Redesigning a minibinder against a Nocardia integron gene cassette protein

The target is an integron gene cassette protein from Nocardia.

Target sequence, possibly a single domain: MAQLPIRIENMPDDSGFLGIVDLHAYPTFVSENWTLESLFEHFRSEMGRQTMLLWGTGSEGSWRIDISTAPAGPQFPIARQAIGPITVTGGELLVVNYEILTMAAQFEGERIDRQKDWYGSGIDLPNGDYICTISQLTEPELRRMHDGPDFHLQLVPGETQPWTKTAWFEL

Starting binder sequence: STQAERLDRPQRGLALFRQFHRGEISKDELLRQLEAILEAEGVPGDVADWTVELYREMAEKHQ

The two are predicted to dock like this:
Amino acid sequence: MAQLPIRIENMPDDSGFLGIVDLHAYPTFVSENWTLESLFEHFRSEMGRQTMLLWGTGSEGSWRIDISTAPAGPQFPIARQAIGPITVTGGELLVVNYEILTMAAQFEGERIDRQKDWYGSGIDLPNGDYICTISQLTEPELRRMHDGPDFHLQLVPGETQPWTKTAWFEL
Amino acid sequence: STQAERLDRPQRGLALFRQFHRGEISKDELLRQLEAILEAEGVPGDVADWTVELYREMAEKHQ
């Protein structure tokens, strides 16, 4: 059980791409032979339905992610920031990487579920609509060795405009 | 490499997975070839190890 606030110490990111997902609402299958175009069309459609938010990180890495209801601490410079909606329908969200998403996209009947949460990345929250503020606290494509987080996610109840594309990346 | 090039890498891993699923290569060969791709493309070792473990678990599930 992971109630806010939480810290994910080592979120692996093989492809420079992270997200949060409502694993209860998000339909994972795209096709056996998806292309980047069909995969990202699926992502855009699902962000429009508020089942997920997705962003580019700038490089491969193992990221420290703070998740809370409060804003990032004032001591941290914010390299870039994005704000979008996500809906919780089954009492939790999952932090995901691209490898989880693409594995799930290829196999009909496969689901992302908490039993496969290899890094403790589940977030327990009440159901409802949330505004998520995603802040990158390091320069894109940098790796750093300090005690602060690389990303900060603020989740507060509310509504805002759905995304029509991933943050910080366009095909 | 560009972000788009990094996002295309799983296609090669998943192509190996399909070969495994069809019985054309073993689980061990799938994982060795995946490791080789990740190392050649400079993926940090801890991240690469995580990806290999994901593929191992899925290969065992779908064997």

Every structure and outcome below reflects how a computer model sees the interface, and none comes from an experiment.

1. What happens when the binder's first helix takes L7K and Q11F together? Prediction: Computed binding goes down, so the starting design remains the running best. Binder L7 sits among target F17, F40, Y98 and F169, whereas lysine leaves that aromatic cluster for target L171. Binder Q11 hydrogen-bonds to the backbone of target W34, while phenylalanine leans on target L36 instead. A charge is probably a poor match for the greasy site around position 7, though either change could contribute.

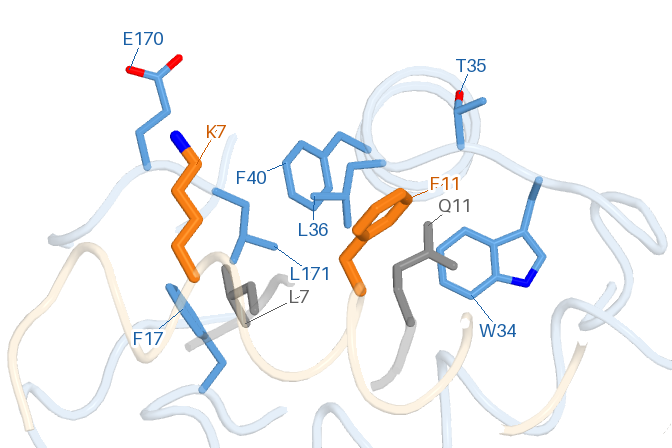
L7K and Q11F near target F17, W34, L36, F40 and L171, with old side chains in gray, new ones in orange and target residues in blue. Throughout, dashed lines are the polar contacts of just the one model drawn; the discussion ignores those that don't recur across predictions.

2. How does E57D, in the binder's third helix, fare? Prediction: Predicted binding is essentially unchanged, and the change is not kept. The glutamate rests against target W118 and hydrogen-bonds to it. Aspartate, one carbon shorter, touches target K116 instead, which suggests that the bond to the tryptophan adds little.

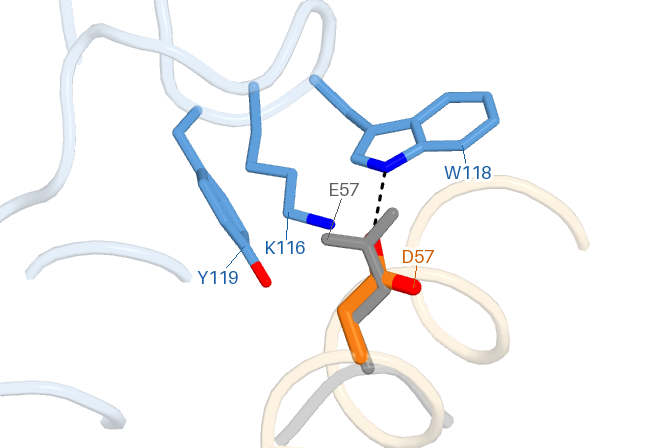
E57D beside target K116, W118 and Y119.

3. What does W50L do in the same helix? Prediction: It is expected to reduce affinity sharply, and the tryptophan stays. Binder W50 spreads its broad ring across target P12, N97, E99, I100 and W118, of which leucine reaches only P12. Elsewhere, hydrogen bonds to target D14, Q106 and E110 disappear, although binder D46 gains one to target S62. Being hydrophobic is apparently not enough here: the side chain also seems to need the size to span the site.

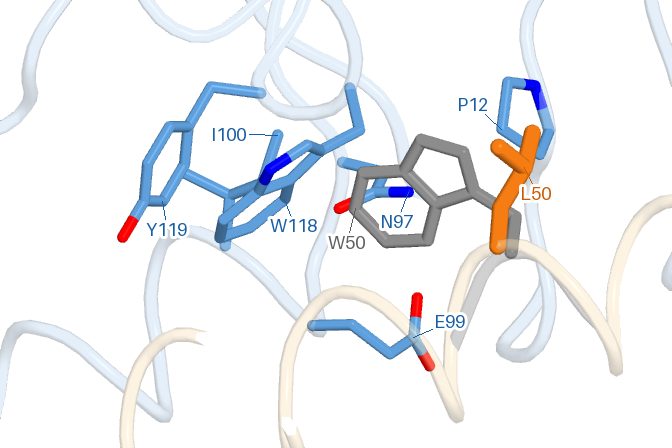
W50L with target P12, N97, E99, I100 and W118.

4. Does Q3M, near the binder's N-terminus, make a difference? Prediction: Computed binding holds about level, so the running best keeps Q3. Methionine preserves the contact with target F169 but gives up glutamine's hydrogen bond to the backbone of target G16. That bond appears to be dispensable.

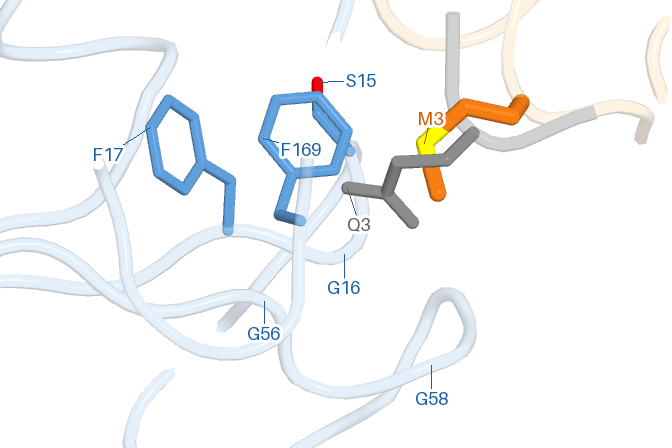
Q3M near target S15, G16, F17 and F169.

5. What comes of pairing R9I with L14Y in the first helix? Prediction: The pair is expected to hurt binding badly, and both changes are dropped. Binder R9 forms salt bridges with target D14 and E60, while isoleucine only grazes D14. Tyrosine retains the contacts of binder L14 with target W34, T102, M103 and Q106, and adds hydrogen bonds to T102 and the M103 backbone. However, binder Q3 and L7 both lose target F169, and binder T51 loses its bond to target D14. The bulkier ring may shift the helix, but this step cannot separate the two changes.

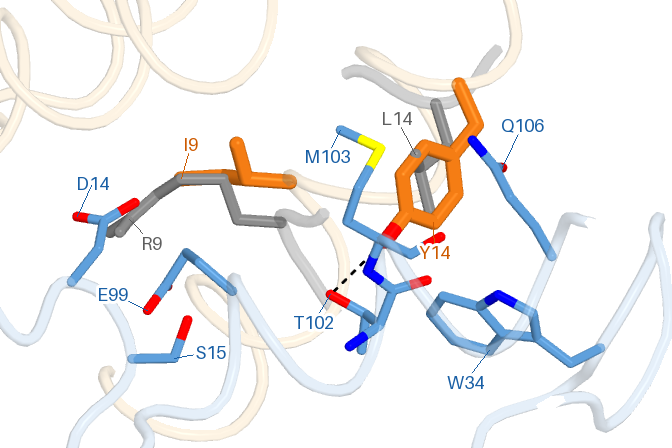
R9I and L14Y with target D14, W34, T102, M103 and Q106.

6. How does the interface respond to L54F in the third helix? Prediction: This change is expected to enhance affinity, and it joins the running best. Binder L54 touches target E99 and W118, whereas phenylalanine lies against E99, I100 and M103. The larger ring plausibly covers this partly hydrophobic stretch of target helix more fully. Elsewhere, binder R6 and H21 pick up target S59 and F107, respectively, while binder V43 and M58 let go of target D14 and E110.

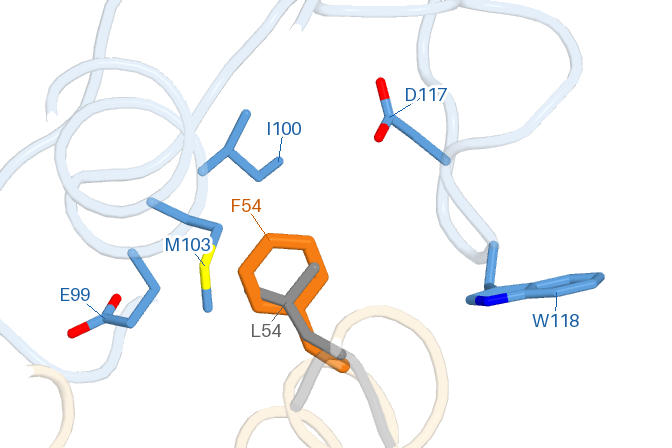
L54F beside target E99, I100, M103 and W118.

7. With F54 in the binder, what do L7I and E57D do together? Prediction: Predicted binding stays about the same, and neither is carried forward. Like leucine, isoleucine touches target F17 and bonds through its backbone to target Y98. Its other packing moves from Y98 to target L36, F40 and W168, seemingly an even trade of hydrophobic neighbors. At binder position 57, either acid rests on target W118.

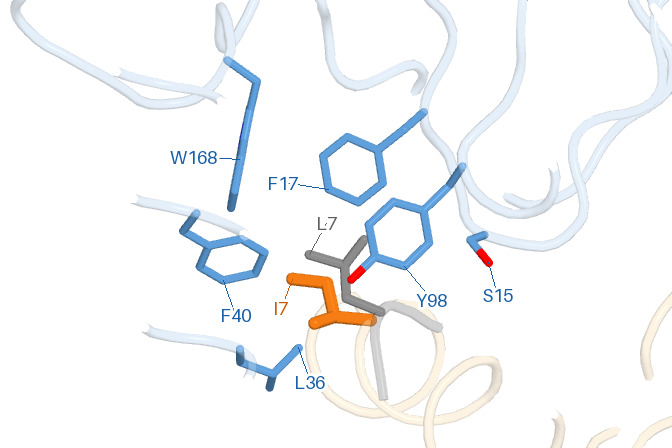
L7I among target F17, L36, F40, Y98 and W168.

8. What is the effect of R6Q in the first helix? Prediction: Little change in affinity is expected, and the running best retains R6. The arginine lies along target S15, S59 and E60 and hydrogen-bonds to the backbone of G58, while glutamine just brushes S15. New hydrogen bonds from binder Q11 to target Y98 and from binder D46 to target S62 may offset the loss.

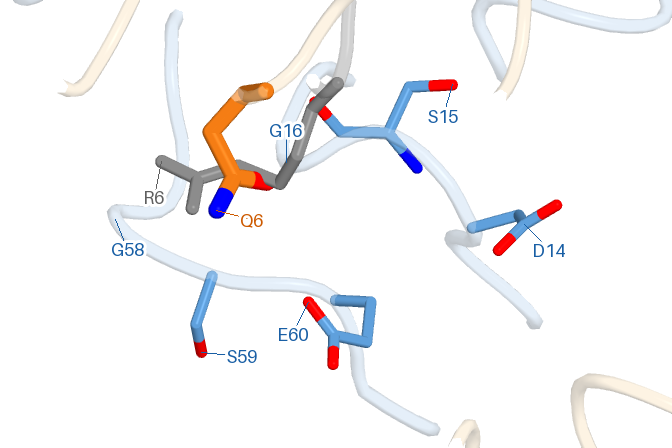
R6Q near target S15, G58, S59 and E60.

9. How do L7E and H62Y, toward opposite ends of the binder chain, turn out? Prediction: Predicted binding is reduced, so the pair is set aside. Glutamate keeps position 7's backbone bond to target Y98 but puts a charge against target F17 and F40, and binder R9 loses its salt bridge to target D14. Tyrosine at position 62 does what histidine does, touching target F107 and bonding to target E110. Together with step 1, this points to charge at position 7 as the likelier problem, although neither step tests it alone.

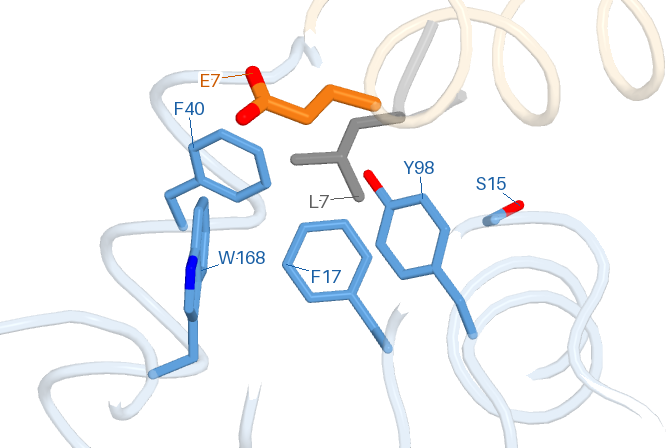
L7E with target F17, F40, Y98 and W168.

10. What about L7I on its own? Prediction: Computed binding hardly moves, and leucine remains in the running best. Isoleucine again keeps target F17 and the backbone bond to target Y98 while reaching target L36, F40 and W168. Binder R18 also gains a hydrogen bond to target N33. The site seems to accept either branched hydrophobic residue, and having more neighbors does not by itself mean a better fit.

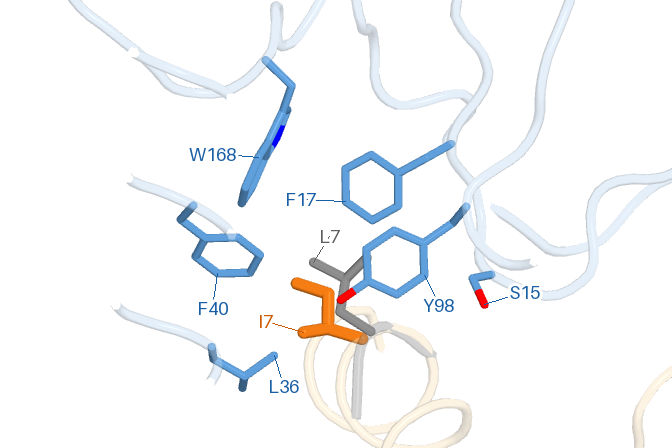
L7I alongside target F17, L36, F40, Y98 and W168.

11. What follows from R18E, a charge reversal in the first helix? Prediction: It is expected neither to help nor to hurt appreciably, and it is not adopted. Binder R18 lies against target Q106 and hydrogen-bonds to it, while glutamate makes only faint contact with Q106 and F107. Binder H21 and H62 also slip off target F107, and binder L14 off target W34. The contacts do not explain why these losses cost so little.

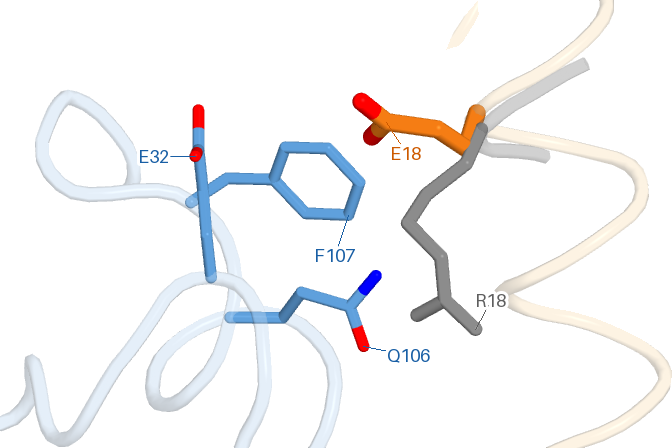
R18E near target E32, Q106 and F107.

12. How does the binder fare with F17V, one position earlier? Prediction: Predicted binding is roughly unchanged, so phenylalanine stays. Binder F17 reaches target M103 and F107, whereas the smaller valine scarcely meets F107. Other contacts rearrange, with binder P10 gaining target W34 and binder L14 losing target T102. Unlike binder W50, this aromatic residue seems replaceable by something smaller.

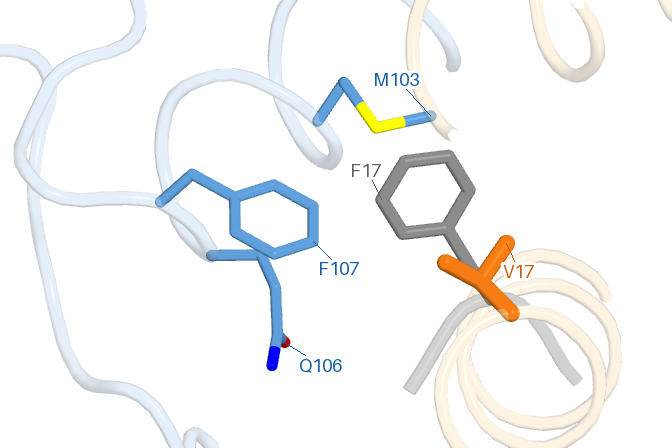
F17V beside target M103, Q106 and F107.

13. What does E57D do alone, now that the binder carries F54? Prediction: Computed binding is steady, and the running best stays as it is. Both acids lean on target W118, and this time it is the aspartate that adds a hydrogen bond. The bond is lost in step 2 and gained here without a clear effect either way, so it probably matters little.

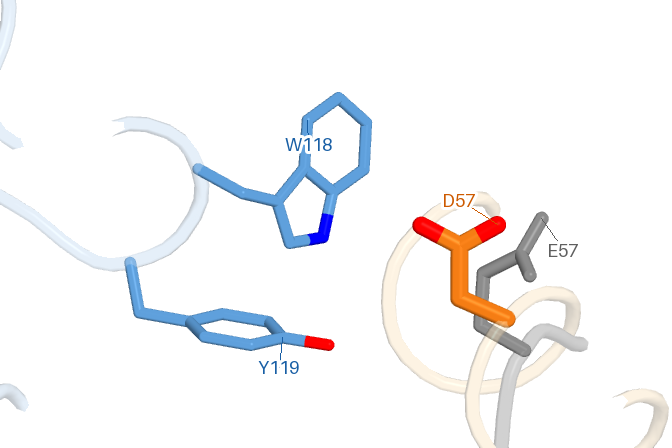
E57D next to target W118 and Y119.

14. What happens when R9D puts an acid in the first helix? Prediction: Affinity is expected to stay about where it is, and R9 is retained. The arginine's salt bridges to target D14 and E60 vanish, and aspartate finds no lasting partner. Binder S1 and R6 also lose target E60, but binder Q3 gains contacts with target G16, G56 and W168, perhaps in compensation. Since the arginine can go, L14Y becomes the stronger suspect in step 5, though that step involves a different replacement for R9 and an earlier design.

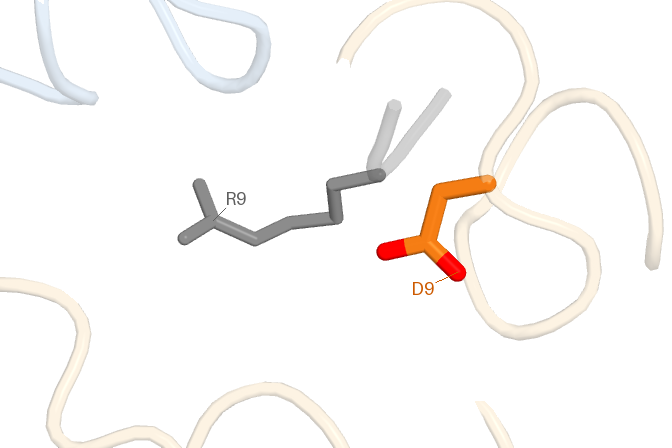
R9D with the old binder overlaid on the new pose, and no target residue near enough to draw.

15. What do P10N in the first helix and T51V in the third do together? Prediction: The design is predicted to bind more tightly and becomes the running best, with both changes kept. Binder P10 touches target Y98 and T102; asparagine holds on to Y98 and forms a hydrogen bond to T102. Valine replaces the hydrogen bond between binder T51 and target D14 with a packing contact, and binder V43 returns to D14 as well. The gain could come from the new polar bond, from removing a proline from a helix or from closer packing around D14, so neither change can claim it alone.

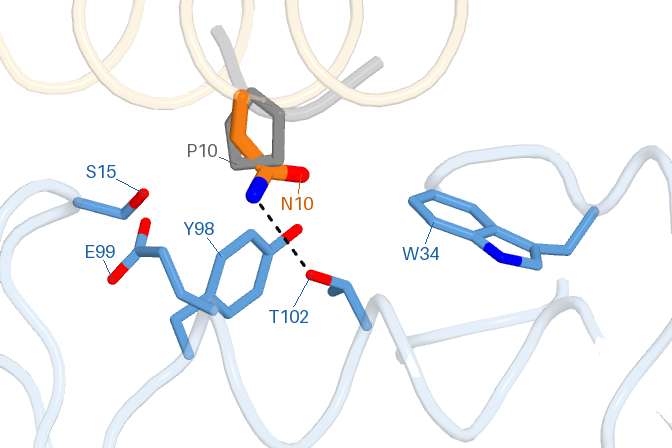
P10N with target S15, W34, Y98 and T102.

16. Does Q11E, next along the first helix, alter the picture? Prediction: Predicted binding is much the same, and the change is left behind. Binder Q11 rests against target W34, while glutamate has only a glancing contact with target L36. The interface does not appear to depend on this glutamine.

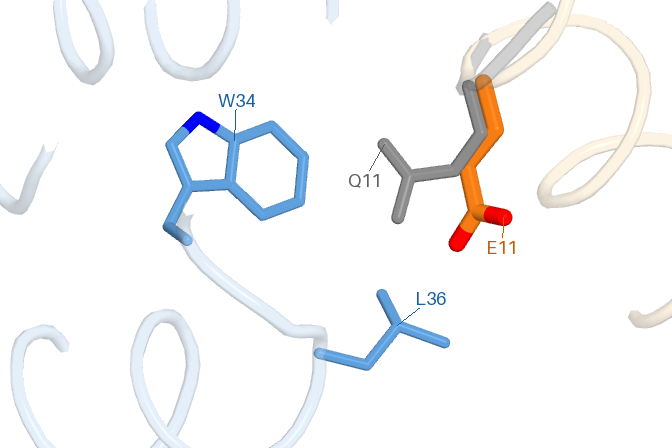
Q11E near target W34 and L36.

17. What does H21F bring, farther along that helix? Prediction: No real shift in affinity is expected, so histidine stays. Binder H21 touches target F107, but phenylalanine settles on nothing in the target. F107 meanwhile gains binder R18 as a neighbor and loses binder H62. A more hydrophobic ring near an aromatic target residue does not necessarily pair up with it.

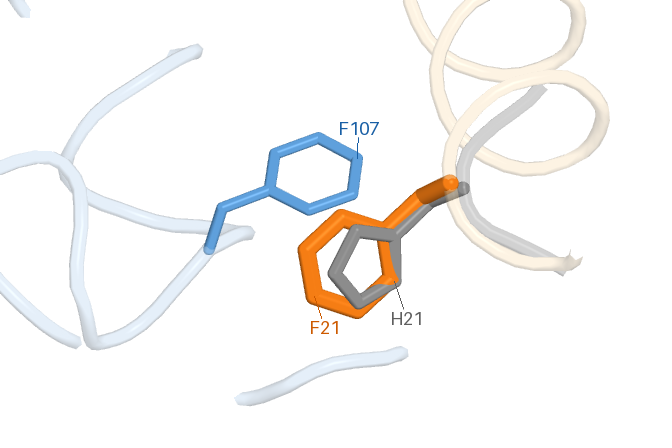
H21F with target F107.

18. How does E57T play out in the third helix? Prediction: Computed binding remains about even, and the running best keeps its glutamate. The short threonine loses touch with target W118 and finds no consistent substitute, and binder H62 loses its hydrogen bond to target E110. Like the aspartate steps, this suggests that position 57 contributes little.

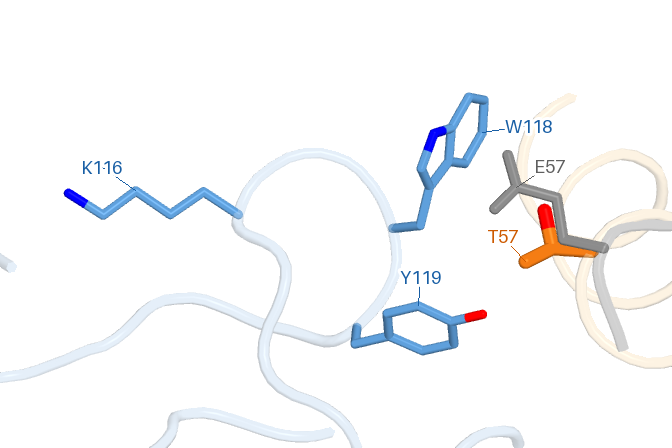
E57T near target K116, W118 and Y119.

19. What results from F17H and R18A, side by side in the binder's first helix? Prediction: Predicted binding is effectively unchanged, and neither change is kept. Histidine meets target M103 and F107 just as phenylalanine does. Binder R18 only skims target E32 and Q106 in the running best, and alanine sits against target F107 instead. In line with steps 11 and 12, both positions appear to tolerate quite different side chains.

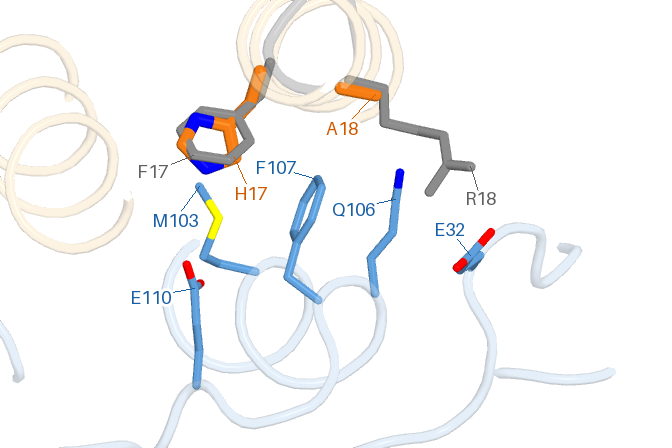
F17H and R18A with target E32, M103, Q106 and F107.

The best design overall comes from step 15 and carries P10N, T51V and L54F. It is predicted to bind far more tightly than the starting design, and its interface is modelled with confidence.

Final binder sequence: STQAERLDRNQRGLALFRQFHRGEISKDELLRQLEAILEAEGVPGDVADWVVEFYREMAEKHQ

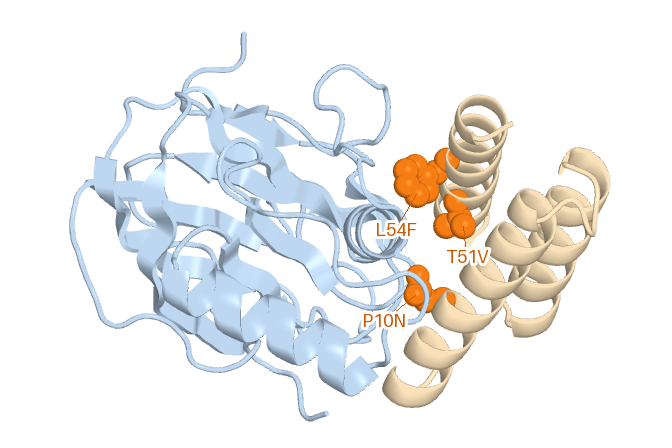
The whole final complex, with the target in pale blue, the binder in pale orange and the side chains changed by P10N, T51V and L54F as orange spheres.

So what does this target want from a binder? On the third helix, the predictions favor large aromatic side chains at positions 50 and 54, each supported by a single change. Binder W50 spans target P12, N97, E99, I100 and W118, and binder F54 extends that coverage to target M103. Leucine is expected to bind less well at either position, and much less well at 50.

On the first helix, the predictions favor a branched hydrophobic residue, leucine or isoleucine, at position 7, facing the aromatic cluster around target F17 and Y98. They also favor binder N10, bonded to target T102, in combination with the third helix's V51 against target D14. Leucine is the safer choice at binder position 14, between target W34, T102, M103 and Q106. A charge at 7 and tyrosine at 14 look best avoided, though both warnings are inferred from paired changes.

Binder positions 3, 6, 9, 11, 17, 18, 21 and 57 each accept at least one replacement with little predicted effect, even where a hydrogen bond or salt bridge is lost. The predictions therefore favor keeping the hydrophobic sites well filled over preserving any one of those polar contacts.